Shaping a nanobody against a bacterial N-acetyltransferase domain

The starting design is a nanobody that rests all three of its binding loops, the CDRs, against the strands and neighboring loops of a bacterial N-acetyltransferase domain-containing protein. None of these binders has been made or tested; structures and binding effects alike are predictions.

Target sequence: MEHAIAHQTDKSRYVLTVDGTEAGACYYVDAGDTREFNHTVIKDAFRGQGLSAPLIKAALDDARGVGKQVIASCSAVAHFIEKNPEYRDLLRPEGI

Starting nanobody: EVQLVESGGGLVQAGGSLRLSCVASGITFSMKLMAWYRQPPGNERDWVATIGGRLSDLADSVKGRFTVSRDNAKNTLYLQMNSLEPEDTATYYCWDIMRDIWGQGTLVTVSS

Co-folded model of the target and the binder:
């Protein structure tokens, strides 16, 4: 089983494919230097395989690489950051 | 079952304003990630605006003229359209991105 993650800028999402089949996506809204991650979905056929973690990791790594601060409005992304504290430095300070 | 119903479309002269509403039924959750798209006659659907939990973004072609907003207490998404031009003529659709549900559309016609 091979998965790939692609950034579809025109759709404001990162898409996860498994063996060429779309398995999930992580959606965001950009404003200025901030990327707000709003929703993460793994399609039912692909659930239970731990696939949200690599999807979210790729999304956060890309946001860091392009200099975005992050708002984790998606519970899956917030949970990922809680379990992976090295991503906390991306979080936009509260009150901004 | 969740349904989205757009309203507020109609005929307006160039330079005028309209406010579109999209009301969600069958849910008690906030409309956390919503979008507006439009389909001009004979063309593909074009992105207009997206609103997340805290941020929103608009297509370059409507920035400064359109505003997207949401009233979670009413489960309603709004699109305020000012300084309308004939090129804004389209059927406008709301999309609940999280649920992948579209409304039926509301027609906006801008006469010159």

Numbering runs sequentially along each chain, with no antibody scheme. In CDR1, K32 meets target S73, and L33 lies against target Y27 and N38. CDR2 residues G53, R54 and L55 hydrogen bond through their backbone to target E36. In CDR3, I97 and M98 touch target Y27 and H39, respectively. Each design is built from, and compared with, the best so far, called the baseline.

What does S56E do, at a CDR2 serine that only grazes target V29, D30 and A31? The design is expected to be a weaker binder and is dropped. It has no reliable modelled placement, so repulsion between the new glutamate and target D30 is only a guess.

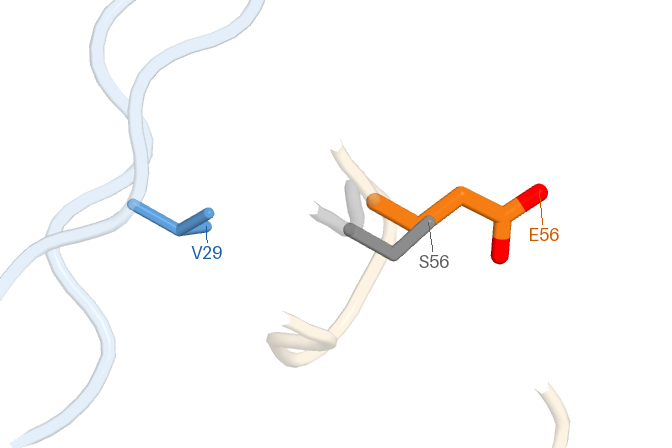
S56E beside target V29, with the old side chain in gray, the new one in orange and the target in blue. Throughout, dashed lines are the polar contacts of just the one model drawn; the text goes by what most predictions agree on, which may be fewer bonds.

How do G52N, G53I and L55I fare together? In CDR2, G52 skims target V29, E36 and N38, the G53 backbone bonds to the latter two, and L55 contacts target V29, A31, T34, E36 and I71. A weaker binder is expected. Its position is uncertain, and none of the three replacements can be singled out.

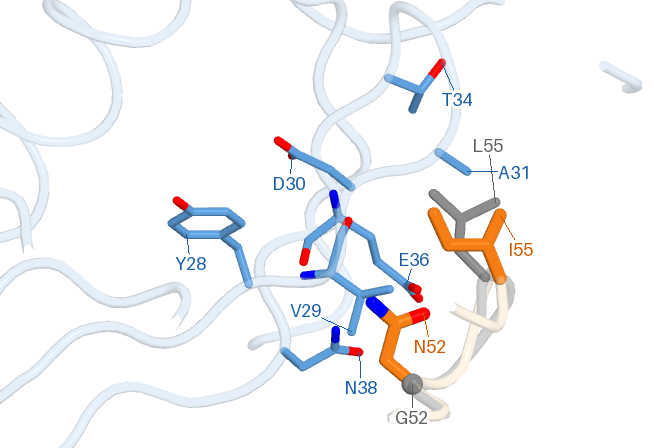
L55I and G52N, overlaid on the baseline pose, near target V29, E36 and N38.

What about G53I alone, at the glycine whose backbone bonds to target E36 and N38? This design is expected to be a stronger binder and becomes the baseline. I53 keeps the E36 bond and trades the other for side-chain contact with target N38 and S73, probably filling space that glycine leaves empty. Binder L33 also gains contact with target Y28 and V29, and binder D57 with target A31, while binder L55 and I97 draw away from target V29 and Y27.

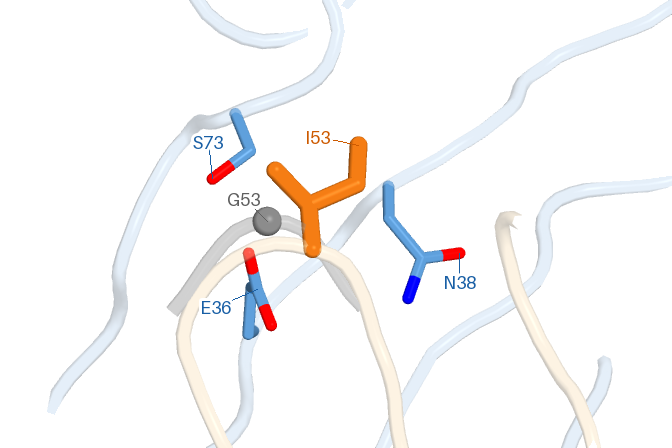
G53I with target E36, N38 and S73.

What follows from L33E and D57E, where the leucine lies against target Y27, Y28 and V29 and the aspartate against target A31? The prediction is a much weaker binder, with no dependable pose. Putting a charge against an aromatic and hydrophobic patch is a likely cost, though D57E may contribute.

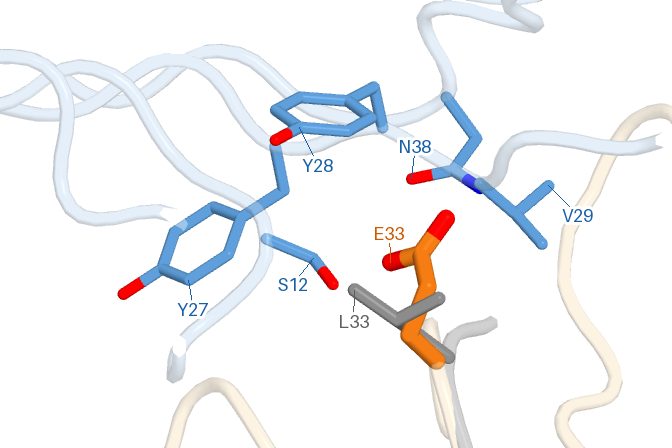
L33E, overlaid on the baseline pose, near target Y27, Y28 and V29.

Does I53V matter, trimming one carbon from the side chain that meets target N38 and S73? It does: the design is expected to be a weaker binder. Valine still touches target S73 and its backbone bonds to target E36 and N38, but the packing against N38 is gone. Isoleucine's extra reach appears useful.

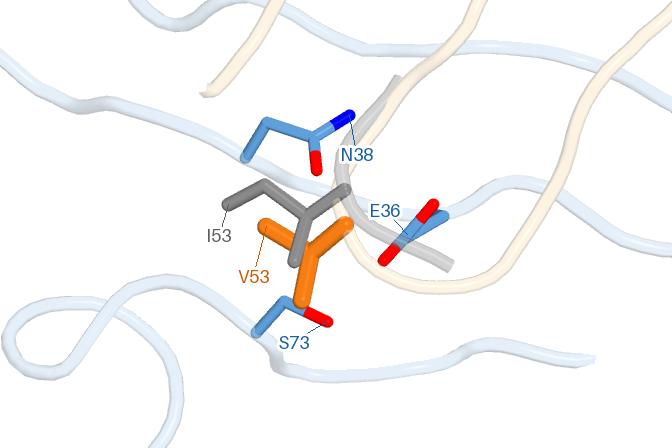
I53V with target E36, N38 and S73.

What happens with K32P, given that the lysine now hydrogen bonds to target H39? A weaker binder is predicted. Proline nestles against target N38 and H39 and makes a backbone bond to N38. In this setting, those contacts apparently do not repay the lost H39 bond or the constraint on the loop.

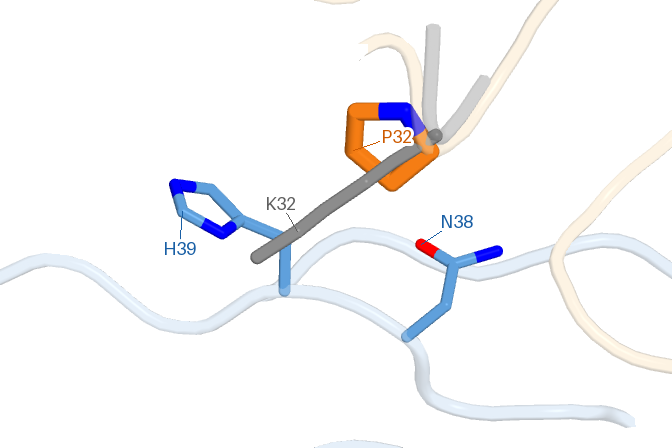
K32P with target N38 and H39.

How does CDR2 respond to G52N, I53M and L55R? G52 lies lightly by target V29, E36 and N38, I53 meets target N38 and S73, and L55 covers target A31, T34, E36 and I71. The design is expected to be a much weaker binder and cannot be placed reliably. Longer side chains may crowd a loop whose backbone sits close to the target.

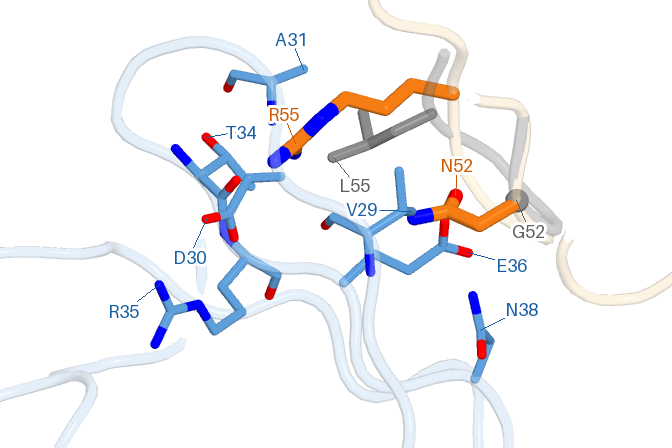
L55R and G52N, overlaid on the baseline pose, near target V29, T34 and E36.

And G52I, I53L and L55K, at the same three positions around target E36 and N38? Again the expectation is a far weaker binder with no clear pose. Every design that replaces binder G52 has fared poorly, which suggests little room there, but each also carries other replacements.

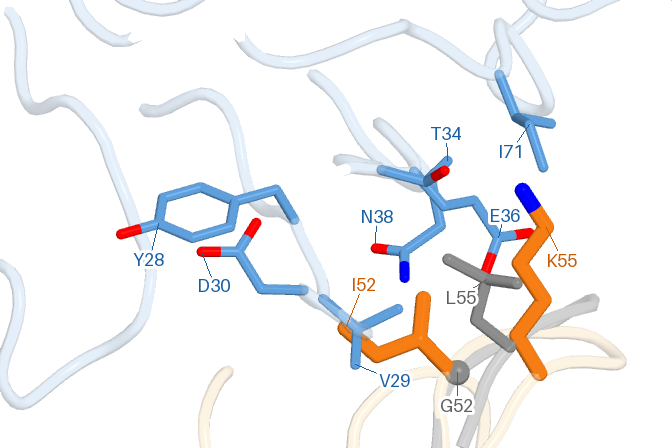
L55K and G52I, overlaid on the baseline pose, near target V29, E36 and I71.

What comes of L55M, S56R and D57L? All three old residues border target A31, the serine only faintly, and the leucine also reaches target T34, E36 and I71. This is expected to be a much weaker binder. Without a trustworthy pose, the contacts offer no explanation.

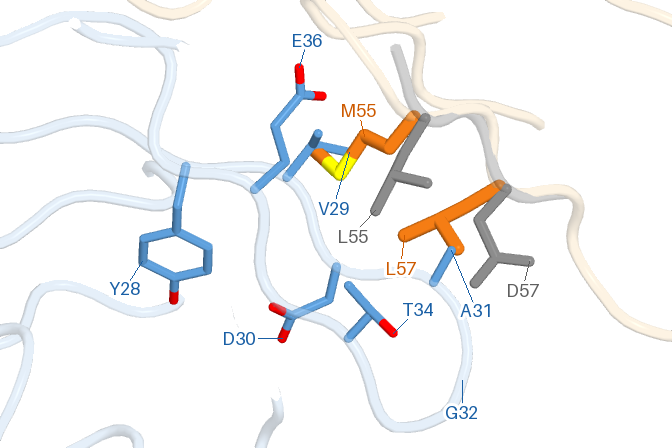
L55M and D57L, overlaid on the baseline pose, near target A31, T34 and E36.

What if L55Y, at that same leucine beside target E36, is paired with I97V, at a CDR3 residue now touching target K11? A far weaker binder is predicted, its placement unresolved. The tyrosine ring may be too bulky, although its effect cannot be separated from the valine's.

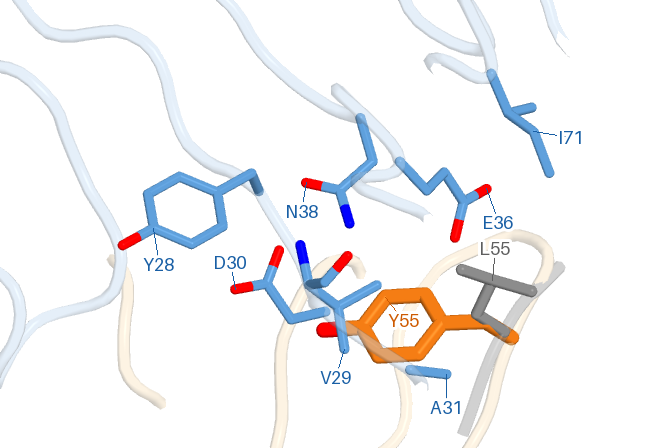
L55Y, overlaid on the baseline pose, near target A31, E36 and I71.

Where do L33I, S56R and D100L lead? L33 rests on target Y27, Y28 and V29, S56 brushes target A31, and D100 in CDR3 forms a salt bridge with target K11. They give what is expected to be a much weaker binder, with no settled pose. Leucine cannot maintain that charge pair, which is one plausible cause among several.

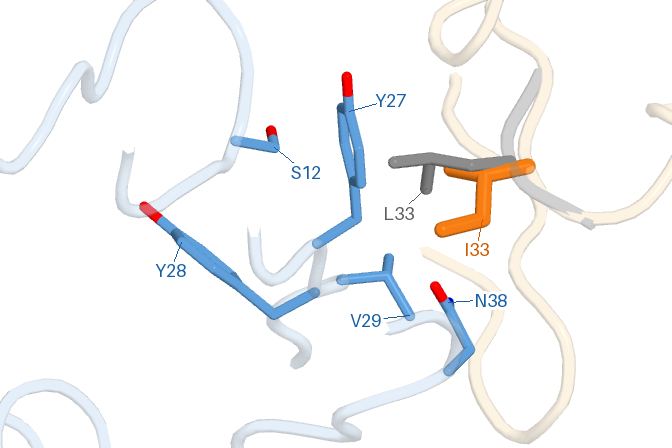
L33I, overlaid on the baseline pose, near target Y27, Y28 and V29.

How about I53S and D57R, where the isoleucine contacts target N38 and S73 and the aspartate target A31? The design is expected to be a weaker binder. S53 makes backbone bonds to target E36 and N38 but loses the side-chain packing, and R57 only skims target V29 and D30. This fits a need for bulk at binder position 53, without isolating it.

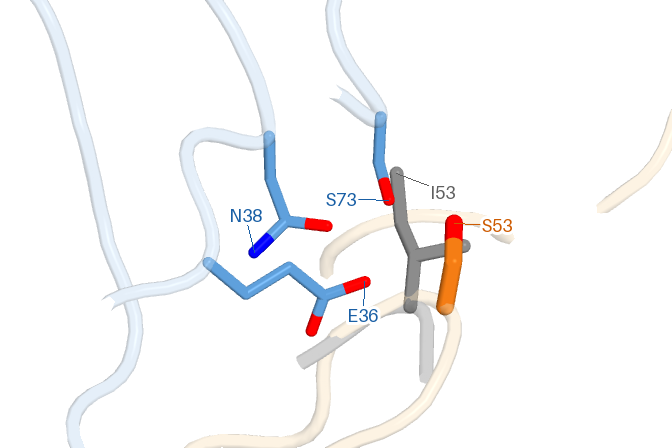
I53S with target E36, N38 and S73.

What is the effect of L55V with M98I? The leucine spans target A31, T34, E36 and I71, and the methionine lies against target Y27 and H39. This design is expected to be a much stronger binder, and both replacements join G53I in the baseline. V55 retains just its contact with target A31 and its backbone bond to target E36, while I98 keeps the methionine's partners. The contacts therefore do not explain the gain. Beta-branched side chains have less freedom to lose on binding, which might help at either position.

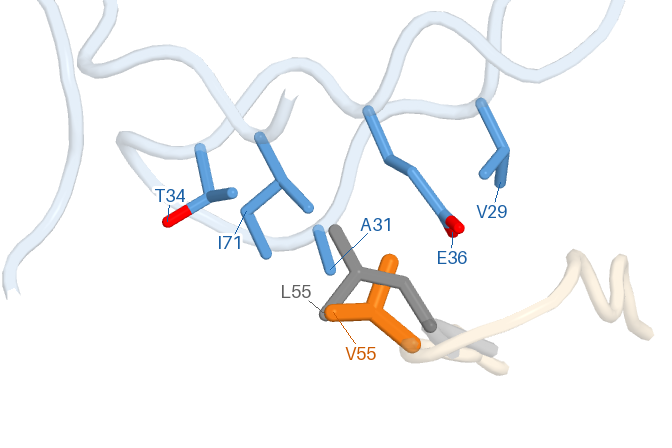
L55V with target V29, A31, T34, E36 and I71.

What does I97Q bring, at an isoleucine that now only grazes target K11 and Y27? The expected result is a weaker binder. Glutamine hydrogen bonds to the backbone of target K11, while binder L33 loses touch with target Y28. That bond may be too little compensation for taking a polar amide out of water.

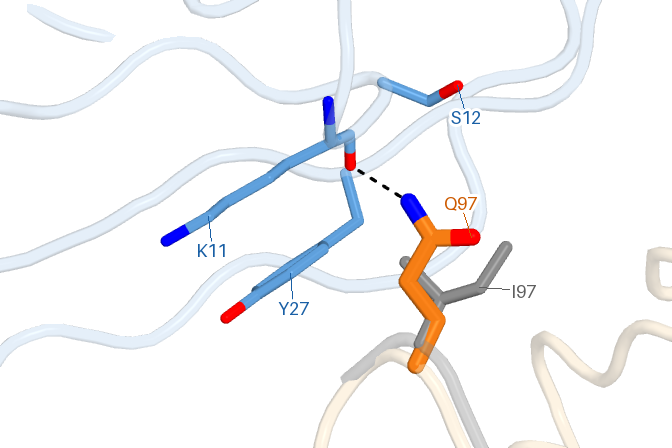
I97Q with target K11, S12 and Y27.

How does K32Y play out, when the lysine both leans on and hydrogen bonds to target H39? A much weaker binder is predicted. Tyrosine stays against H39 without the bond and adds a backbone bond to target N38, while binder R54 loses a salt bridge with target E94. Those losses may contribute, but they do not clearly account for so large a drop.

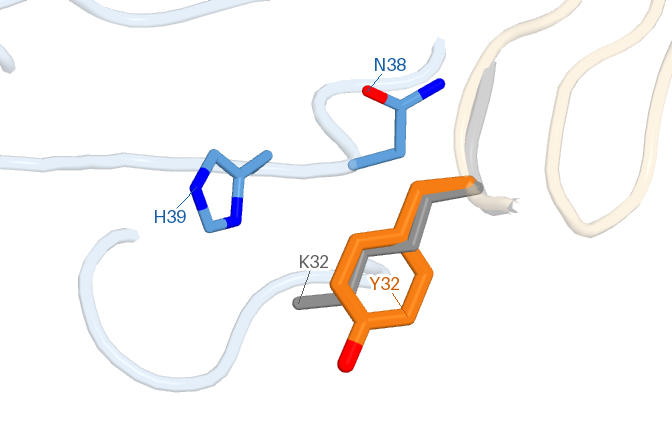
K32Y with target N38 and H39.

What do K32P, L33G and I97Q do in combination? K32 bonds to target H39, L33 covers target Y27, Y28 and V29, and I97 sits loosely by target K11 and Y27. The design is expected to be a much stronger binder, and all three replacements enter the baseline.

Q97 now hydrogen bonds to the backbones of target K11, S12 and Y28, bonds to target N38 as well, and lies against target Y27. P32 settles against target N38 and H39, and G33 makes little contact. Binder R54 exchanges its salt bridge with target E94 for a bond to that residue's backbone, and binder V55 loses its backbone bond to target E36. Since K32P and I97Q each fare worse alone on earlier baselines, the replacements seem to cooperate. Removing the leucine probably gives glutamine room to satisfy its amide, though no design isolates L33G.

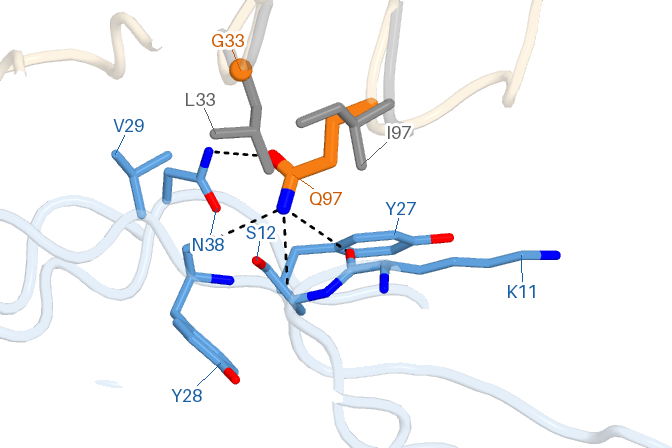
I97Q and L33G with target K11, S12, Y27, Y28, V29 and N38.

What happens when G33Y puts a ring on the glycine that hardly reaches target V29 and N38? The expectation is a much weaker binder. Tyrosine gains contact with target Y27 and V29, but binder Q97 loses its bonds to target Y28 and N38, and binder W95 parts from target K11. This supports the idea that bulk at binder position 33 obstructs the glutamine.

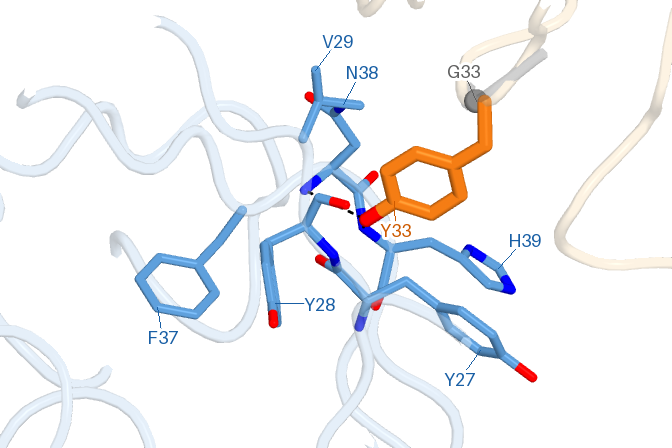
G33Y with target Y27, Y28, V29 and N38.

How do T50L and R54K fare in CDR2? T50 touches target V29, while R54 rests against target I71 and bonds to the backbones of target E94 and I96. The design is expected to be a weaker binder, so the baseline stands. L50 still meets target V29, but K54 keeps only its backbone bond to target E36. Lysine probably cannot match arginine's broad hydrogen-bonding tip, although T50L may share the cost.

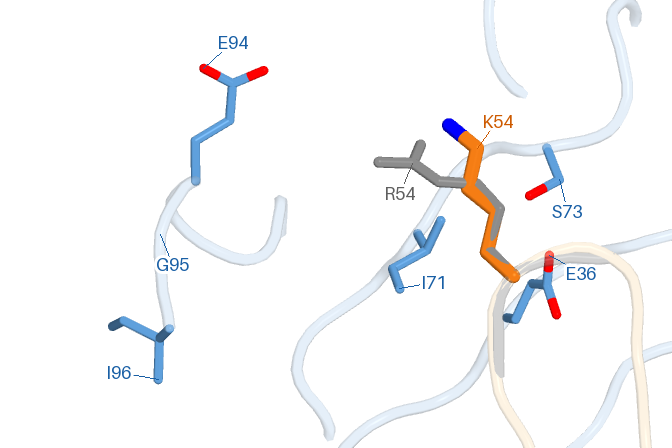
R54K with target E36, I71, E94 and I96.

The best design overall carries K32P, L33G, G53I, L55V, I97Q and M98I. It is expected to be a much stronger binder than the starting nanobody, and its interface is predicted with confidence.

Final sequence: EVQLVESGGGLVQAGGSLRLSCVASGITFSMPGMAWYRQPPGNERDWVATIGIRVSDLADSVKGRFTVSRDNAKNTLYLQMNSLEPEDTATYYCWDQIRDIWGQGTLVTVSS

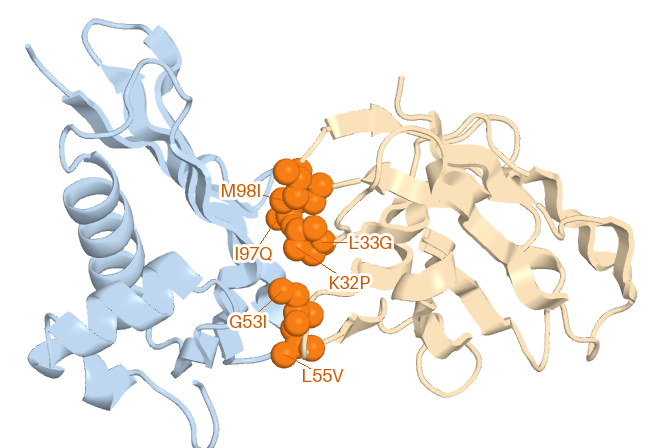
The whole final complex, with the target in pale blue, the binder in pale orange and side chains that differ from the start as orange spheres.

Against this target, the predictions favor a CDR2 whose backbone hydrogen bonds to target E36. Binder position 53 does best with isoleucine, which reaches target N38 and S73, while arginine at 54 extends to target I71, E94 and I96. A compact valine at 55 fits beside target V29 and A31, and isoleucine at 98 covers target Y27 and H39, though those two are only assessed as a pair.

They also favor a polar anchor in CDR3, with glutamine at 97 bonding to the target backbone and to target N38. That choice comes as a package with glycine at binder position 33 and proline at 32, the latter against target N38 and H39. Binder W95 and D100 complete the interface by holding target K11 through packing and a salt bridge.

The predictions argue against tyrosine at binder position 32 or 33, a smaller side chain at 53, and glutamine at 97 with the original CDR1. More tentatively, since these replacements come only in groups, they discourage enlarging binder G52, putting long or aromatic side chains at 55, and giving up binder R54 or D100.